The target is UPF0200 protein CW711_04520, from unclassified Candidatus Bathyarchaeota.

Target sequence: MVIGVTGMPGAGKATASEIVQEMGFSVIVMGDEVRAEAERRGLAVTPENLGKVMLQVRREEGPGVLAKRCIPKILKSKSRGVLIDGLRSLHEVEEFRRHFQNFKVIAIHASPKTRFQRLKRRCRRDDPKDWETFIERDRRELSVGIGDVIATADYMVVNEGTKSSLRRELRSLIKKILEEHDAR

Starting nanobody, numbered straight along the chain without an antibody numbering scheme: QVQLQESGGGLVQAGGSLRLSCAASGRTSNIYAMGWYRQAPGKERELVATIIDETYKEYADSVRGRFTIARDNAKNTVYLQMNSLNPEDTAVYYCNALQIRRDVAGGDEYWGQGTQVTVSS

Predicted structure:
């Protein structure tokens, strides 16, 4: 079973990863392929360098390149299923659907205000410290196509409430997806 | 099932070259990636090179620039051109293939029986 998750930064994708790991799934983070490529090129892992590398590999090898690099990791997995975290373009979705029948995409949405407040509270090294940096990050995500992935996802979960509420909704949804797959 | 058969191994002097071949037979549809691993005596099996399709190639740092992987999808065959060989390249070389199963996570992974490469000083 292979499922994908997408959402703007701060929308709550980590909760989906936690739930599937409790169910015996592995998680593959697409951004890790960009970090690995930056390291192979001898570049410091900074937001600027990661952005440059992501664009360069797409130009050199095509817009589905990150999905193609994830597929061997999916095939080597011994888990009952795999969650793909960080879908950002329809080219990536199409690559996974070409190889995995019944590939489903879950979009997690929260308003920009909610996401900004969550990222400020989280305060990680690469999280935005002010609204304008936050909006610039959103624009970069939209520019690579994440909006199209969100808009055409098979499922949408709105995350404006508590983490407990999101966990219950995602757990129910993922169980439904698994039941539909197993019934086939 | 997929069977993998390696060939091309042998004894070569340092600085020399060898070309390994691995042919896949059986139910070979949907082989997504092929590659080469090696295992020296007393060491763990390590990745040498992988290829997705006929274009995307990855190499271990220790062989980058000296080894070239190539794949002929029509023949279901992967090749490893090994140049500028040194005694540290001495190992049993194993062919590997990853096959997609569309209905499940994970795929089928296949291994050849291995071919010995020995590089004398």
């Amino acid at each position: 079973m292979v499922i994908g998750v997408t959402g703007m930064p701060g929308a709550g994708k980590a909760t989906a990863s936690e739930i599937v790991q409790e169910m015996g799934f592995s998680v593959i983070v697409m951004g890790d392929e960009v970090r690995a490529e930056a390291e192979r090129r001898g570049l410091a892992v900074t937001p600027e360098n990661l952005g440059k590398v992501m664009l360069q590999v797409r130009r050199e090898e095509g817009p589905g390149v990150l999905a193609k690099r994830c597929i061997p990791k999916i095939l080597k997995s011994k888990s009952r299923g795999v969650l793909i975290d960080g879908l950002r373009s329809l080219h990536e979705v199409e690559e996974f659907r070409r190889h995995f029948q019944n590939f489903k995409v879950i979009a997690i949405h929260a308003s920009p205000k909610t996401r900004f407040q969550r990222l400020k509270r989280r305060c990680r090294r690469d999280d935005p410290k002010d609204w304008e940096t936050f909006i610039e990050r959103d624009r970069r995500e939209l520019s690579v196509g994440i909006g199209d992935v969100i808009a055409t996802a098979d499922y949408m979960v709105v995350n404006e409430g508590t983490k407990s509420s999101l966990r219950r909704e995602l757990r129910s949804l993922i169980k439904k997806i698994l039941e539909e797959h197993d019934a086939r | 099932q997929v069977q993998l058969q390696e060939s091309g191994g042998g004894l070569v002097q340092a600085g020399g070259s060898l070309r390994l071949s691995c042919a896949a037979s059986g139910r070979t549809s949907n082989i997504y990636a092929m590659g080469w691993y090696r295992q020296a005596p007393g060491k763990e099996r390590e990745l040498v090179a992988t290829i997705i399709d006929e274009t995307y190639k990855e190499y271990a740092d220790s062989v980058r620039g000296r080894f070239t992987i190539a794949r002929d999808n029509a023949k279901n065959t992967v090749y490893l051109q090994m140049n500028s060989l040194n005694p540290e390249d001495t190992a049993v070389y194993y062919c590997n293939a990853l096959q997609i199963r569309r209905d499940v996570a994970g795929g089928d992974e296949y291994w050849g029986q291995g071919t010995q490469v020995t590089v004398s000083s």

However plausible they look, the structures and binding effects described here are computed predictions, not measurements.

Does Y32I help the binder engage the target? No, it is predicted to be highly detrimental. In the parent sequence, the best design so far, CDR1's Tyr32 lies against target Ile71, Pro72, Leu75 and His99 and hydrogen-bonds to the backbone of Lys68. With isoleucine, no reliable bound structure emerges, perhaps because it has neither the ring nor the hydroxyl.

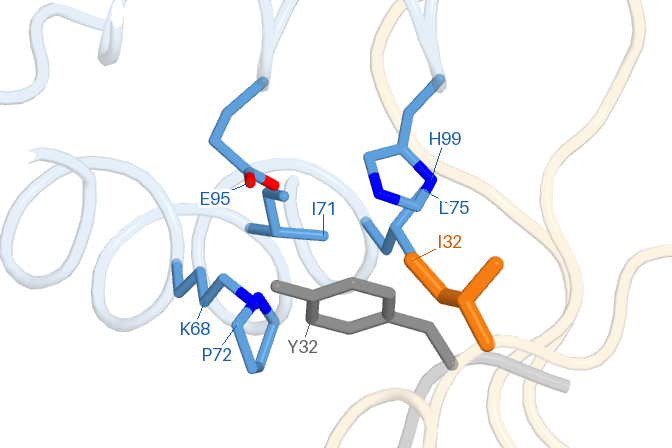
Y32I near target Lys68, Ile71, Pro72, Leu75 and His99, with the old side chain in gray, the new one in orange and target residues in blue. Only one of the repeated predictions is pictured each time, with dashes for its possible hydrogen bonds; the discussion ignores those that don't recur across predictions.

Is the Y56F candidate a stronger binder? No, it is predicted to bind about as well, so tyrosine stays. Tyr56 in CDR2 rests against target Glu61 and Arg69 and hydrogen-bonds to the latter. Phenylalanine keeps the packing but loses the bond, which suggests that the hydroxyl contributes little.

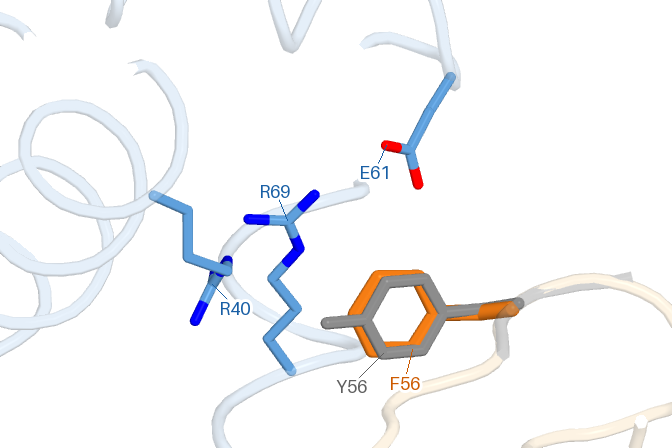
Y56F beside target Arg40, Glu61 and Arg69.

Is binding worse or better with A105Y? Worse, according to the prediction. Ala105 in CDR3 sits against target Met1, whereas the tyrosine candidate cannot be placed on the target with confidence. A spot that accommodates a methyl group may lack room for an aromatic ring.

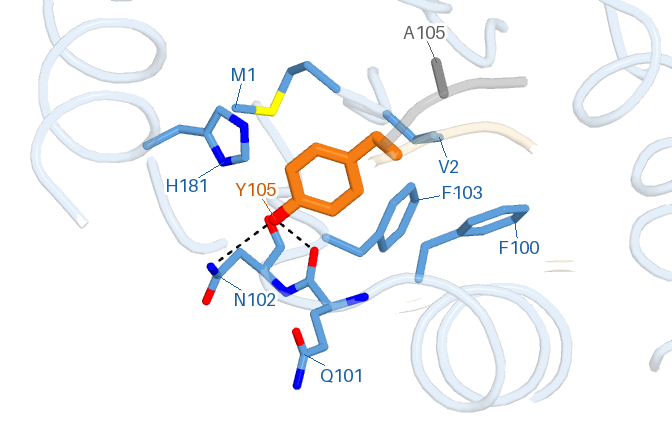
A105Y among target Met1, Val2, Phe100, Gln101 and His181.

What is the predicted effect of I100Y on binding? Decline, and a steep one. CDR3's Ile100 nestles against target Leu75 and His99, and tyrosine leaves the complex without a convincing arrangement. The longer, flatter side chain probably fits poorly where the branched hydrocarbon sat.

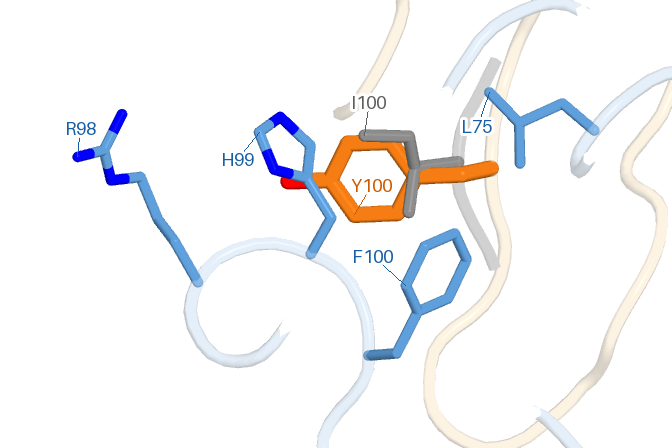
I100Y with target Leu75, Arg98, His99 and Phe100.

Does V104T weaken the interaction? No, the modelled interaction is essentially unaffected, and the parent sequence stands. Val104 in CDR3 only grazes target Met1, and the similarly shaped threonine brushes Met1 and Phe100. With so little contact, added polarity seems to matter little.

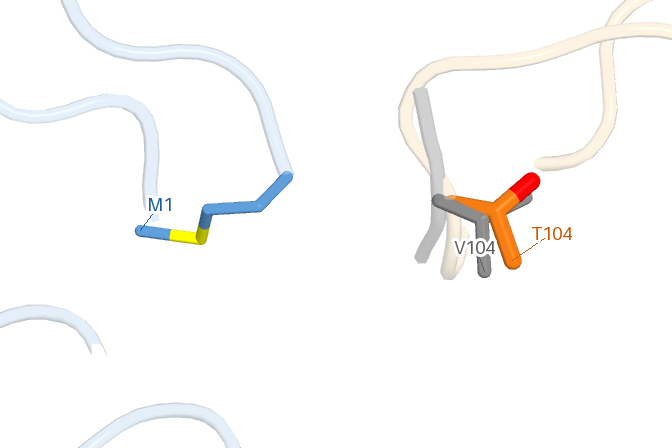
V104T next to target Met1.

Does the V104F candidate bind more tightly or more loosely than the parent sequence? Neither; its predicted binding is about the same, and valine is retained. Although much larger, phenylalanine merely skims target Met1, as valine does, along with Phe100. Binder position 104 appears to lie at the rim, where extra hydrophobic surface finds little to cover.

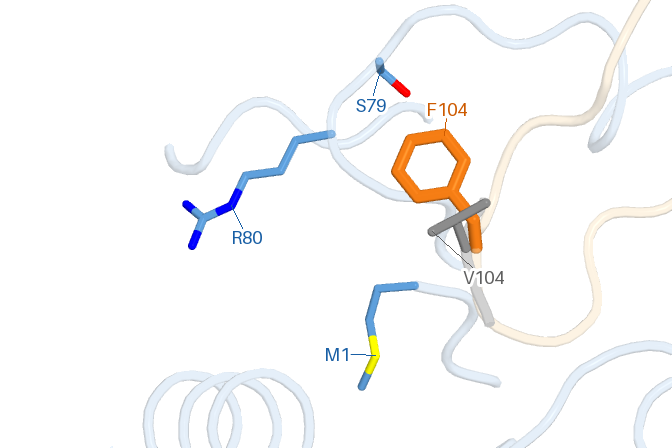
V104F near target Met1, Ser79 and Arg80.

Can D103Y be regarded as beneficial? No, it is computed to be detrimental. Asp103 in CDR3 has only glancing contact with target Gln101 and His181, yet the tyrosine candidate has no dependable binding mode. Such faint contacts do not explain the loss.

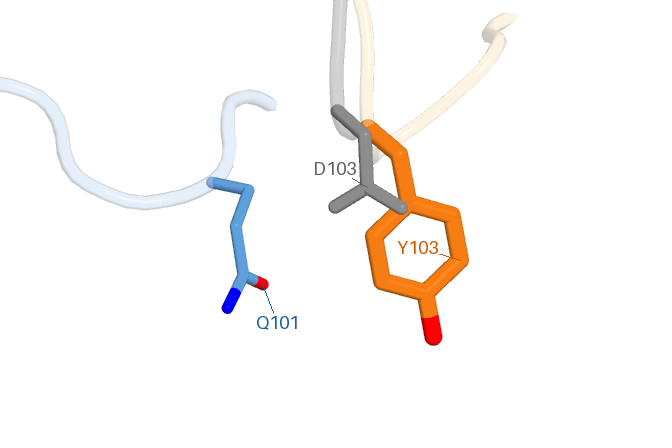
D103Y beside target Gln101.

Does E109D make a stronger binder? No, a weaker one is predicted. CDR3's Glu109 just reaches target Lys76, and with aspartate the binder's placement becomes uncertain. The replacement keeps the negative charge on a shorter side chain, so reach or loop shape could matter, but the contacts leave the cause open.

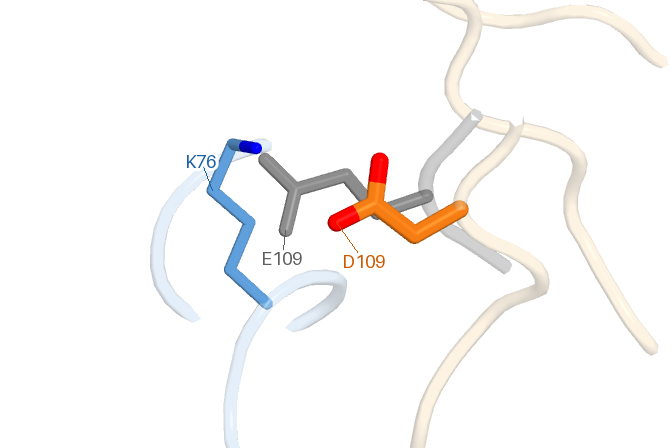
E109D beside target Lys76.

Is binding worse or better with Y32L/G106Y? Much worse, in the model. In the parent sequence, Tyr32 is lodged among target Ile71, Pro72, Leu75 and His99, while CDR3's Gly106 lightly touches target Ile74 and Leu75. The double replacement yields no trustworthy complex. Losing the ring at 32 is a plausible cause, given Y32I, but the two effects cannot be separated.

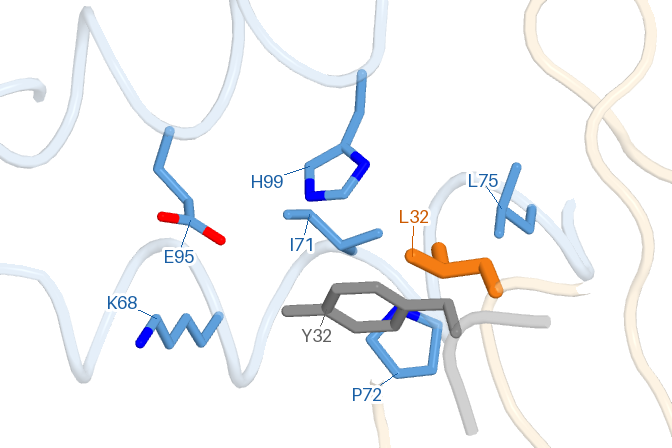
Y32L among target Lys68, Ile71, Pro72, Leu75 and His99.

What verdict describes the computed binding consequence of G107R? Decline, by a wide margin. Gly107 in CDR3 makes marginal contact with target Leu75, and the arginine candidate finds no clear seat. The loop may need glycine's small size or backbone freedom here, and a positive charge could also be unwelcome near target Lys76.

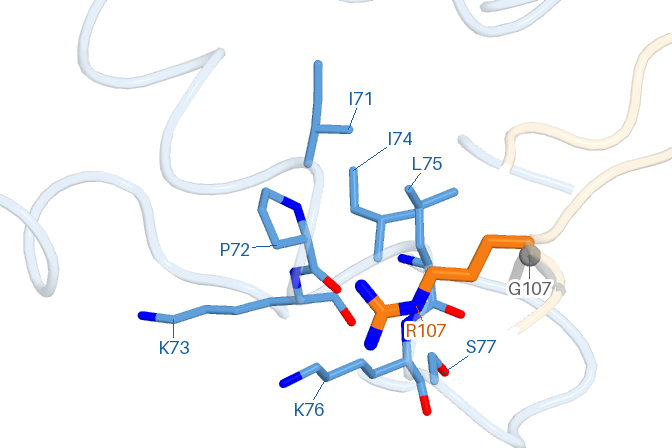
G107R laid onto the parent sequence's pose, with target residues Ile71 through Ser77.

Does I100T weaken the interaction? Yes, it is predicted to weaken it greatly. The binder's Ile100 leans on target Leu75 and His99, but no reliable arrangement is found with threonine, which is smaller and more polar. Together with I100Y, this points to a need for both the shape and the hydrophobicity of isoleucine.

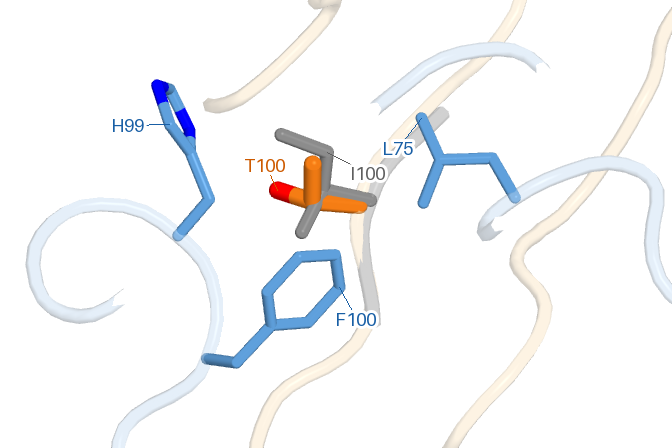
I100T with target Leu75, His99 and Phe100.

Does the Y32H candidate hold the target more tightly or more loosely than the parent sequence? Far more loosely, the prediction says. Histidine keeps an aromatic ring, yet Tyr32's packing and its bond to the target's Lys68 backbone give way to an uncertain complex. A ring alone is apparently insufficient, and tyrosine's length and hydroxyl may count too.

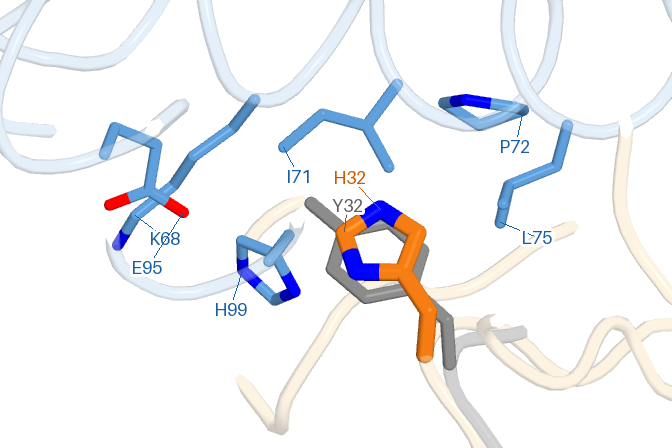
Y32H amid target Lys68, Ile71, Pro72, Glu95 and His99.

Is D53Q/V104R beneficial for engaging the target? Yes, it is predicted to be highly beneficial, and this candidate becomes the parent sequence. Asp53 in CDR2 has no steady partner, whereas Gln53 lightly contacts target Lys68, Glu95 and His99. The binder's Arg104 stays peripheral, brushing target Phe100 as well as Met1.

Other contacts shift too. The binder's Tyr32 now hydrogen-bonds to target Glu95, giving up the Lys68 backbone and its packing against Leu75, and binder Ala105 moves from target Met1 to Val82. Removing a negative charge near Glu95 may let the binder settle more favorably, although neither replacement is tested alone and neither can take the credit.

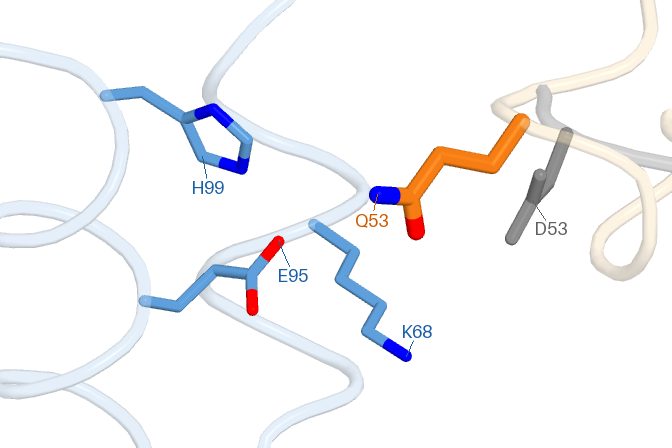
D53Q with target Lys68, Glu95 and His99.

Is the new parent sequence a stronger binder with Y32R? No, it is expected to be much weaker. Tyr32 now combines its bond to target Glu95 with packing against Ile71, Pro72 and His99. Arginine could in principle pair with that glutamate, but no convincing complex results. Its flexible, charged chain is probably a poor substitute for the ring.

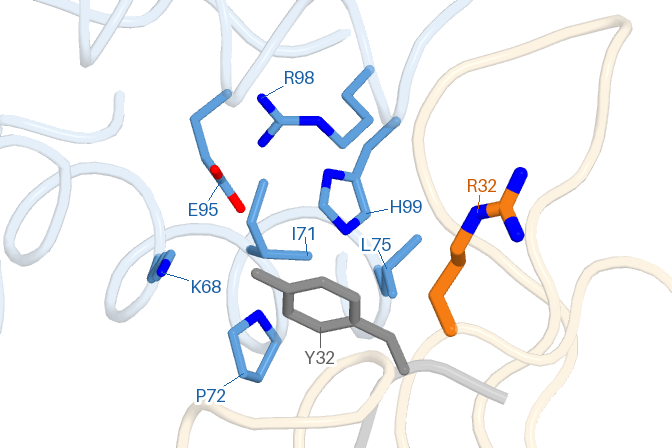
Y32R near target Ile71, Pro72, Glu95, Arg98 and His99.

Is binding worse or better with Y56V? Better, as modelled, and the replacement is carried forward. Where tyrosine meets target Glu61 and Arg69, valine fits against Val65, Lys68 and Arg69, without the hydrogen bond. The binder's Ile52 gains contact with target Arg69 and its Gln53 bonds to target Lys68, while its Leu98 loses packing against target Leu75. Since removing only the hydroxyl changed little in the starting design, the gain may come from a compact side chain letting CDR2 fit this helix more closely.

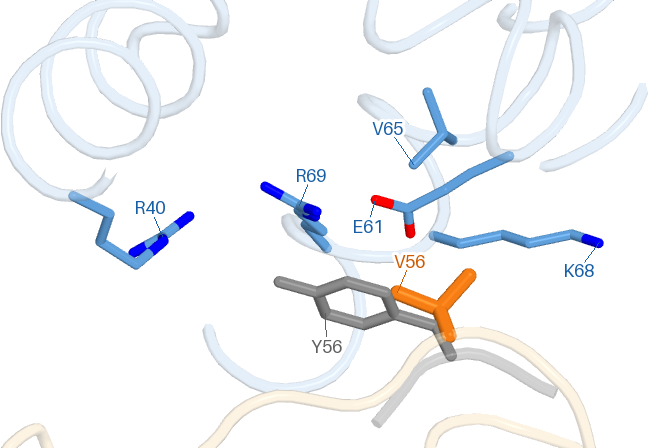
Y56V among target Arg40, Glu61, Val65, Lys68 and Arg69.

What does G106R bring to predicted binding? Improvement, so it joins the parent sequence. The binder's Gly106 only skirts target Ile74, Leu75 and Ser77, whereas arginine lies against Ser77, just past the end of a helix. No salt bridge appears, so the benefit may come from the added contact surface of a long side chain.

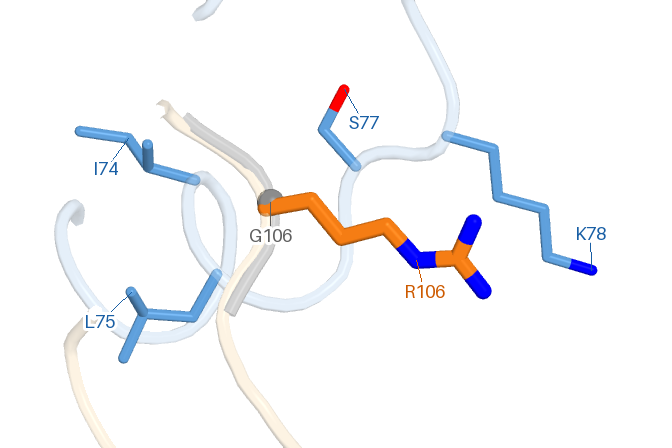
G106R beside target Ile74, Leu75, Ser77 and Lys78.

With Val56 and Arg106 in the binder, does Y32R weaken the interaction? Yes, the computed interaction weakens sharply, and tyrosine stays. Tyr32 still rests on target Ile71, Pro72 and His99 and bonds to Glu95, while arginine again leaves the binding mode unresolved. Gains elsewhere do not seem to make this tyrosine dispensable.

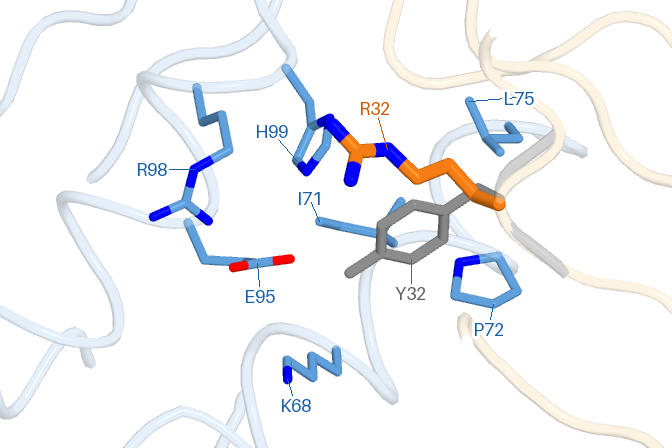
Y32R laid onto the parent sequence's pose, with target Ile71, Pro72, Glu95 and His99.

The best design overall is D53Q/Y56V/V104R/G106R, which has a confidently modelled interface and is predicted to bind far better than the starting nanobody.

Final sequence: QVQLQESGGGLVQAGGSLRLSCAASGRTSNIYAMGWYRQAPGKERELVATIIQETVKEYADSVRGRFTIARDNAKNTVYLQMNSLNPEDTAVYYCNALQIRRDRARGDEYWGQGTQVTVSS

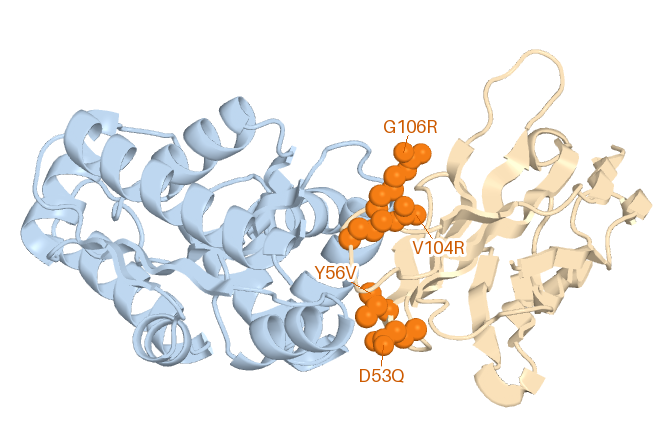
The whole final complex, with the target in pale blue, the binder in pale orange and side chains that differ from the start as orange spheres.

The predictions favor a binder that covers the target's helical patch of Ile71, Pro72, Leu75 and His99 with closely fitting side chains. That means tyrosine at binder position 32, offering a ring for packing and a hydrogen bond to target Glu95, and hydrophobic isoleucine at 100. Glycine is favored at 107, where the final binder forms a backbone hydrogen bond with target Leu75.

Around this core, the predictions favor compact valine at binder position 56, long arginine at 106, and neutral glutamine at 53 together with arginine at the otherwise tolerant 104. Several supporting contacts are modelled but untested by replacement: binder Tyr37 hydrogen-bonds to target Lys76, binder Ile52 and Leu98 cover target Pro72, binder Glu58 forms a salt bridge with target Arg69, and binder Arg102 pairs backbones with target Gln101.

The predictions disfavor trading the binder's Tyr32 for an aliphatic, charged or smaller aromatic residue, or its Ile100 for a bulkier or more polar one. They also argue against tyrosine at 103 or 105, arginine at 107 and aspartate at 109. Added bulk in CDR3 needs precise placement, since arginine is predicted to help at 106 and to do serious harm just one residue along.